# Fitting a nanobody loop to an exposed strand

An exposed β-strand poses two chemical problems. Its backbone offers hydrogen bonds that demand precise alignment, while the surrounding side chains mix hydrophobic surface with charges that are costly to bury. Here a nanobody meets such a site on Modifier of suppressor tRNAs.

Target sequence, possibly one domain of the protein: MKNDQVYIVNGRKAVFRAKTERGIISTYPIAEFTFEDGEQIKIKYVPLSQTYRFIGGEIDLDIYYEGGVWKLKS

Starting nanobody: QVQLQESGGGLVQPGGSLRLSCAASGDISGIDSVGWYRQAPGHQRELVAVKQSSGGTDYTESVKGRFTISRDNARKMVYLQMNSLKPEDTAVYYCNAKRIRTGYVYTITKVYWGQGTQVTVSS

In silico complex, binder last:
Amino acid sequence: MKNDQVYIVNGRKAVFRAKTERGIISTYPIAEFTFEDGEQIKIKYVPLSQTYRFIGGEIDLDIYYEGGVWKLKS
Amino acid sequence: QVQLQESGGGLVQPGGSLRLSCAASGDISGIDSVGWYRQAPGHQRELVAVKQSSGGTDYTESVKGRFTISRDNARKMVYLQMNSLKPEDTAVYYCNAKRIRTGYVYTITKVYWGQGTQVTVSS
């Protein structure tokens, strides 16, 4: 995935940017989607988090973080 | 889906006060934080105040002691009381809400914005 490219997210156009967030322990990768109306979806990769089920209804992209970059499955 | 609508902006003299309101509508269940941001011409949008559903509040240093964020859950309202206003507080003020869902190795944050309300502080 590349910065400033447009993707269809939950049926709407959104601009992607890869960002980072500084935490207490480490820096976390962020996938940020910004919609035309200013709404945003931010996905933070947090390895070693507690086991919670990923809620599939929040985003319709099969996105993951691997090898220092954000990727789409399929 | 969450919709936010700000009101209460306007023109005020230095040292004056304003109370901003933000009405929330739609599916507001599970909102984890509410807040106010502002943007002056030529500047990036900056955090002013945030209130966590867990009870924590925080303010940017330049407004501490002058601004107070509050939330009325029954009325689905968020407020910003602004006292001792200064010309440098002139900006468009935006209401903000965030929903956070934590998965196995991912956290997803949905961010909602209002349209903004202009605050102008001039003599």

All structures and outcomes here are computed predictions, not measurements. Numbering runs sequentially along each chain. Residues numbered 99 to 112 belong to the binder's CDR3 loop, and lower numbers belong to the target unless stated otherwise.

Initially, the backbones of binder V105, T107, T109 and V111 pair with those of target V46, K44, K42 and Q40. Each trial mutates the parent, meaning the best design so far.

## Trial 1: T to L at position 109

Binder T109 shares a backbone hydrogen bond with target K42. Once leucine is introduced, the predicted interaction weakens, and the parent stays.

The variant has no reliable bound pose. Leucine can make the same backbone bond, so that contact does not explain the loss. Threonine's small size, hydroxyl or preference for strands may matter.

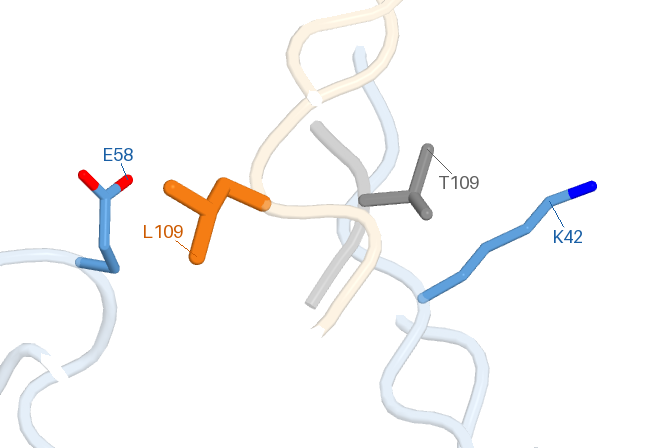
T to L at position 109, overlaid on the parent's pose, with the old side chain gray, the new one orange and target K42 and E58 blue. Here and below, any dashes link polar atoms that lie close in one sampled model; the text follows the consensus of the predictions, so the two can differ.

## Trial 2: Y to W at position 112

Binder Y112 rests against target E39, at one end of the paired strand. The tryptophan mutant looks like an improvement in predicted binding and becomes the parent.

W112 keeps that contact, and binder R99 gains a salt bridge to target E58. The larger ring may cover more of the aliphatic stem of E39.

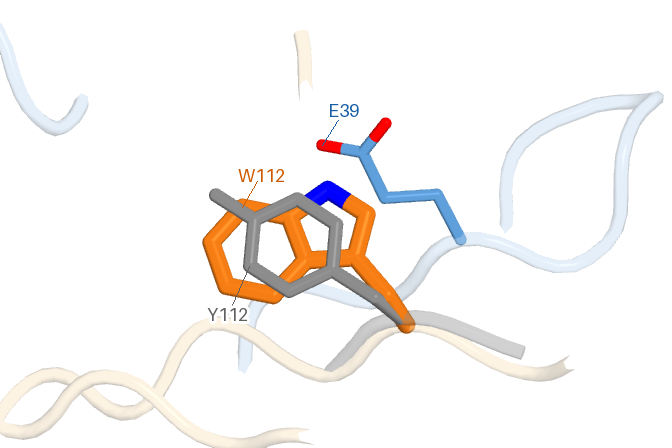
Y to W at position 112, beside target E39.

## Trial 3: R to T at position 101, Y to F at position 106

Binder R101 touches target E58 and forms a salt bridge with it. Y106 nestles among target I43, Y45, Y52, F54, Y64 and W70 and hydrogen-bonds to the Y65 backbone. Due to these mutations, the modelled interaction is undermined, and neither is kept.

T101 touches E58 without a salt bridge. F106 retains most of the packing but loses the hydrogen bond, while binder K110 loses its packing and hydrogen bond with E58. The missing polar contacts plausibly contribute, though neither mutation can be singled out.

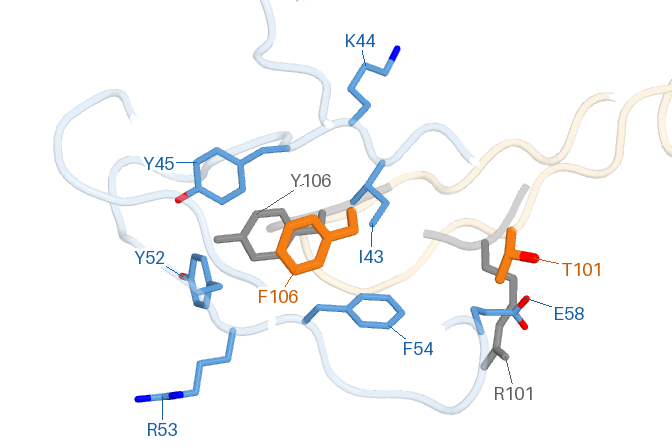
R to T at position 101 and Y to F at position 106, with target I43, Y45, F54 and E58.

## Trial 4: R to H at position 101, Y to E at position 106, T to V at position 109

Binder R101 pairs with target E58, Y106 occupies the aromatic pocket, and T109 bonds to the K42 backbone. In summary, the prediction is a large setback, and the parent stands.

No dependable pose emerges. Placing a carboxylate in a hydrophobic pocket is a likely cost, although the other mutations may contribute.

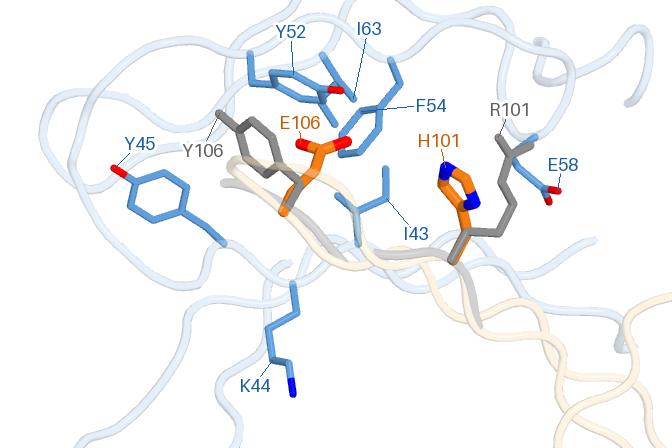
R to H at position 101 and Y to E at position 106, overlaid on the parent's pose near target Y45, F54 and E58.

## Trial 5: R to T at position 101, Y to S at position 106

Binder R101 supplies a salt bridge to target E58, and Y106 supplies the ring beside Y45 and W70. Carrying threonine and serine instead, the nanobody is expected to bind far more weakly than the parent, which stays.

Its placement on the target is uncertain. This variant differs from trial 3 only in having serine rather than phenylalanine, which suggests that the pocket needs a large ring.

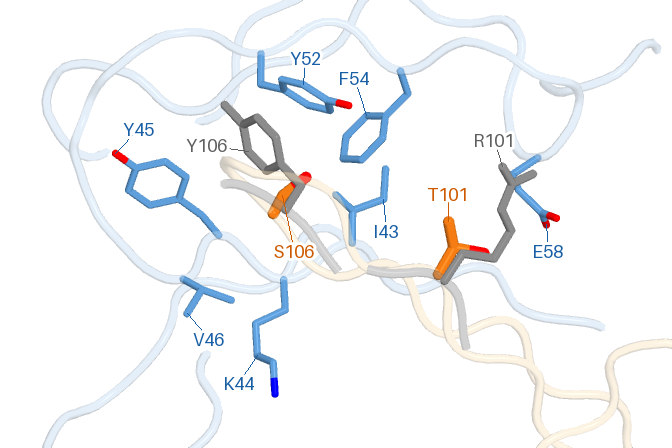
R to T at position 101 and Y to S at position 106, overlaid on the parent's pose near target I43, Y45, F54 and E58.

## Trial 6: R to D at position 99, T to Q at position 109

Binder R99 forms a salt bridge with target E58, while T109 pairs with K42. Once both mutations are introduced, predicted binding weakens greatly, and they are discarded.

The model finds no convincing arrangement. Aspartate may repel E58, and glutamine may support the strand less well, but the effects cannot be separated.

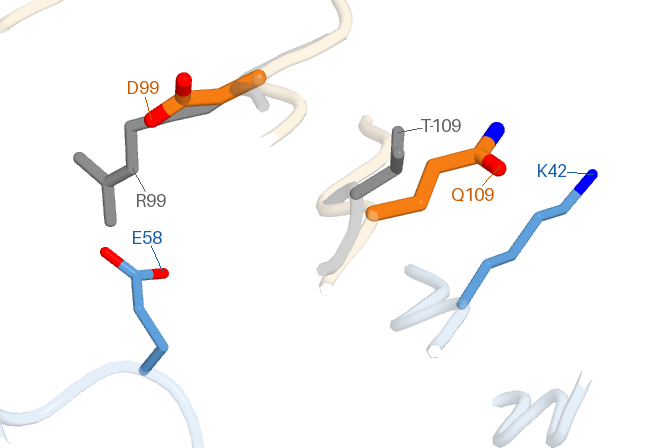
R to D at position 99 and T to Q at position 109, overlaid on the parent's pose near target K42 and E58.

## Trial 7: T to W at position 109

Binder T109 meets target K42 through its backbone. The tryptophan mutant looks like a long step backward in the prediction, so threonine stays.

No trustworthy pose is available to inspect. Tryptophan costs more than leucine does, albeit in a different parent, which is consistent with poor tolerance of bulk here.

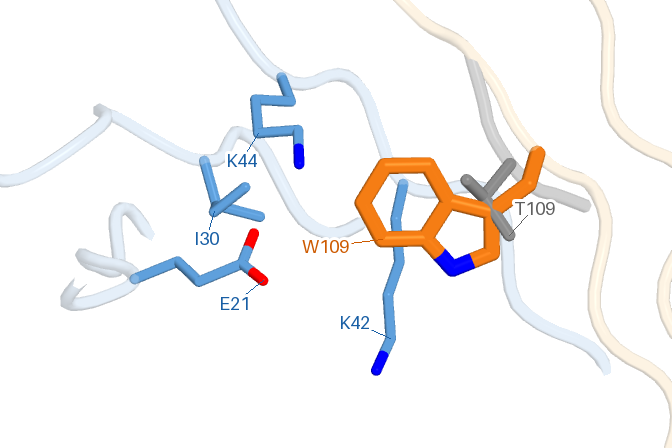
T to W at position 109, with target E21, I30, K42 and K44.

## Trial 8: R to I at position 101, V to R at position 105

Binder R101 pairs with target E58, while V105 touches Y45 and bonds to the V46 backbone. Due to these mutations, the predicted interaction is greatly reinforced, and both enter the parent.

I101 lies against R53 and E58. R105 keeps the V46 bond, adds a backbone bond to S49 and touches P47. Binder G103 also bonds to S49. This extended network may outweigh the costs: binder R99 approaches the like-charged R53, Y104 leaves Y52, and I108 leaves I43. The trial does not apportion credit between the mutations.

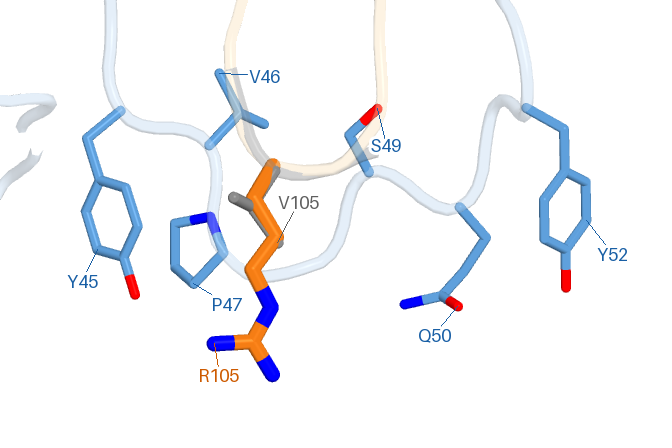
V to R at position 105, with target Y45, V46, P47 and S49.

## Trial 9: Y to N at position 104

Binder Y104 leans on Q50 in a target loop. The computed result amounts to a neutral change, so the parent keeps tyrosine.

N104 makes backbone hydrogen bonds to T51 and R53 and touches F54. These may merely offset the lost ring contact, since new hydrogen bonds also replace bonds to water.

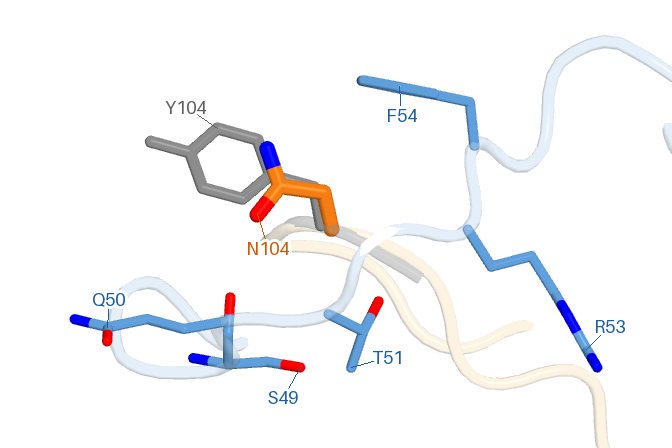
Y to N at position 104, with target Q50, T51, R53 and F54.

## Trial 10: G to S at position 56, Y to N at position 104, I to L at position 108

Binder G56, in CDR2, has no persistent target contact. Y104 touches target Q50, and I108 touches I55. Carrying all three mutations, the nanobody is predicted to bind more strongly and becomes the parent.

L108 reaches I41, I43, I55, E58 and I59, and N104 repeats its trial 9 contacts. Binder S56 makes no lasting contact, and W112 loses a hydrogen bond to E39. Leucine branches farther from the backbone and may fit this hydrophobic patch better, but it is not tested alone.

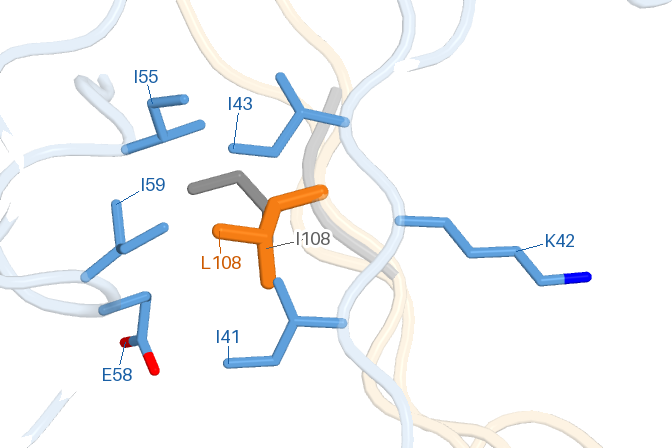
I to L at position 108, with target I41, I43, I55, E58 and I59.

## Trial 11: I to R at position 101

Binder I101 lies against target R53 and E58. Once arginine is restored, the modelled interaction weakens, so isoleucine stays.

R101 touches only E58, and N104 loses its bonds to T51 and R53. Binder R99 regains its E58 salt bridge and K110 touches I41, but these gains do not compensate. Isoleucine may help hold the loops together by packing against R53 without bringing another positive charge.

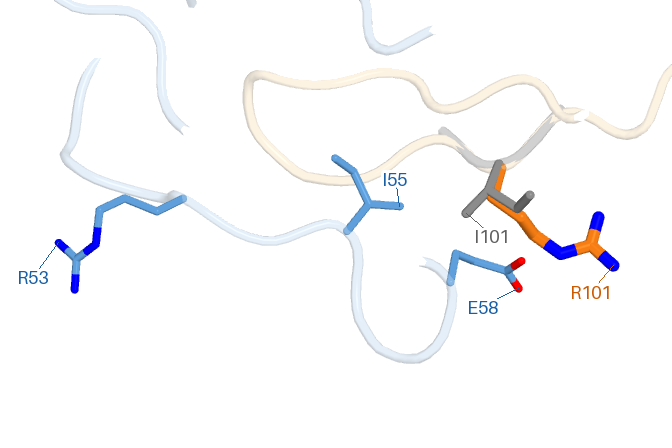
I to R at position 101, with target R53, I55 and E58.

## Trial 12: Y to R at position 106, L to F at position 108, K to Y at position 110

Binder Y106 fills the aromatic pocket, L108 covers the isoleucine patch, and K110 forms a salt bridge with target E58. This mutant looks like a major step backward in predicted binding and is dropped.

It cannot be placed reliably. A buried charge, a crowded patch and a missing salt bridge are all possible causes.

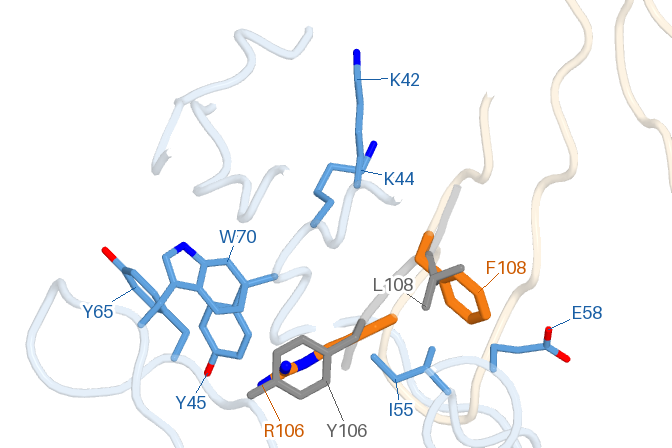
Y to R at position 106 and L to F at position 108, overlaid on the parent's pose near target Y45, I55, E58 and W70.

## Trial 13: G to D at position 103, N to F at position 104

The backbone of binder G103 bonds to target S49, while N104 bonds to T51 and R53 and touches F54. Due to these mutations, the predicted interaction is severely undermined, and the parent stays.

D103 contacts R53, F54 and I55 and bonds to the I55 backbone, while F104 only grazes V46, S49 and T51. The original bonds disappear, as does the one from R105 to S49. The turn may need glycine's flexibility. An aromatic ring alone is a less likely cause, since tyrosine is tolerated at 104 earlier.

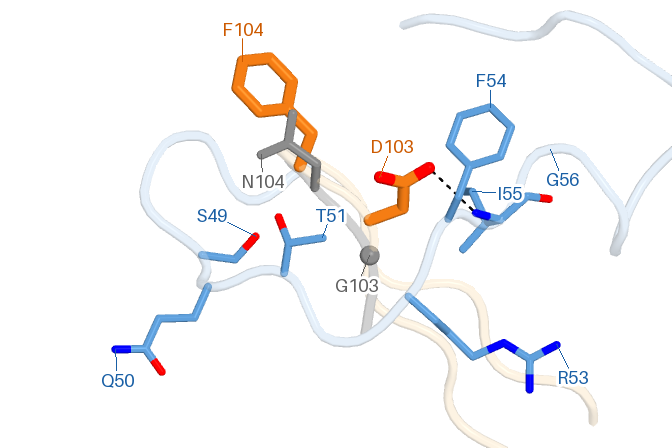
G to D at position 103 and N to F at position 104, with target S49, T51, R53, F54 and I55.

## Trial 14: W to H at position 112

Binder W112 rests on target E39. The predicted verdict on histidine is a setback, so tryptophan remains.

H112 trades that packing for a hydrogen bond to E39. Together with trial 2, this suggests that broad ring surface matters more here than a polar contact.

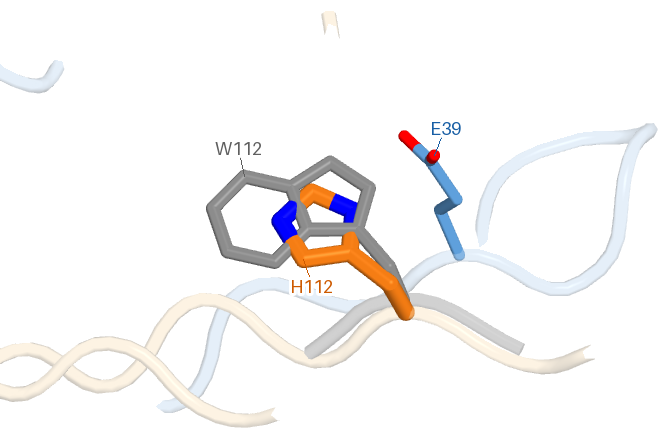
W to H at position 112, beside target E39.

## Trial 15: I to V at position 101, N to E at position 104

Binder I101 touches target R53 and E58, and N104 engages T51, R53 and F54. Carrying valine and glutamate, the nanobody is expected to bind far more weakly, and neither is kept.

V101 no longer reaches R53. E104 touches R53 but makes neither a salt bridge nor the former backbone bonds, and R105 loses its S49 bond. Either mutation could be loosening the fit between the loops.

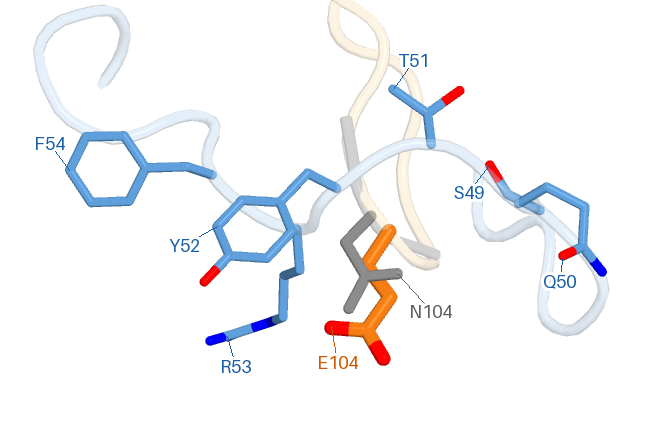
N to E at position 104, with target S49, T51, R53 and F54.

## Trial 16: R to V at position 105, L to I at position 108

Binder R105 bonds to target V46 and S49 and touches P47, while L108 spans the isoleucine patch. Once both starting residues return, the computed interaction weakens sharply, and the parent stands.

V105 touches Y45 and T51 and keeps only the V46 bond, while I108 reaches just I43. I101 also loses R53, and N104 its T51 bond. Poorer packing and a frayed loop network probably share responsibility.

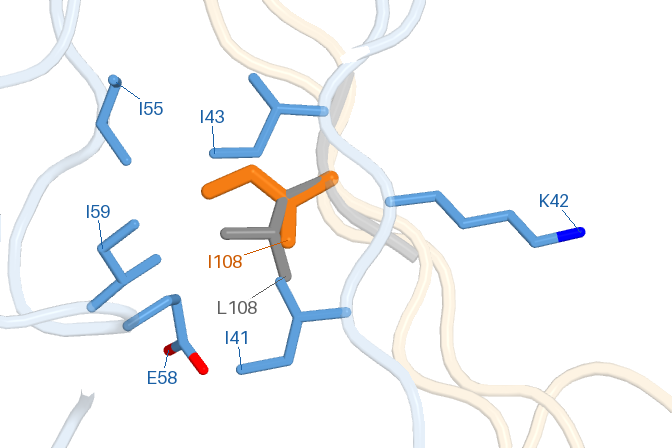
L to I at position 108, with target I41, I43, I55 and I59.

## What the predictions favor

The best design comes from trial 10 and is predicted to bind far better than the start. It carries binder S56, I101, N104, R105, L108 and W112.

Final sequence: QVQLQESGGGLVQPGGSLRLSCAASGDISGIDSVGWYRQAPGHQRELVAVKQSSGSTDYTESVKGRFTISRDNARKMVYLQMNSLKPEDTAVYYCNAKRIITGNRYTLTKVWWGQGTQVTVSS

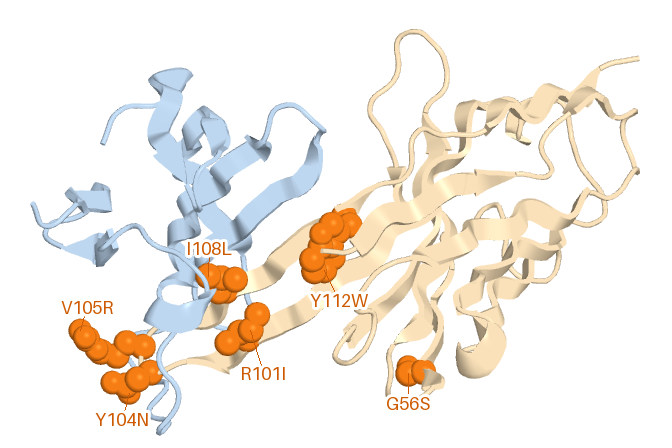
The final complex, with the target pale blue, the binder pale orange and side chains that differ from the start as orange spheres.

The predictions favor a CDR3 that pairs with the target strand through binder positions 105, 107, 109 and 111. Between these, tyrosine at 106 fills the aromatic pocket and bonds to the target backbone, and leucine at 108 appears to suit the isoleucine patch. Lysine at 110 pairs with target E58, and a broad ring at 112 covers E39.

Against the target loop, the favored combination is hydrophobic isoleucine at 101, flexible glycine at 103, asparagine at 104 and arginine at 105, although only isoleucine shows a benefit in isolation.

The predictions argue against small or charged residues at 106, bulky replacements for threonine at 109, arginine at 101, smaller rings at 112, and mutations that disrupt the backbone bonds from 103 to 105.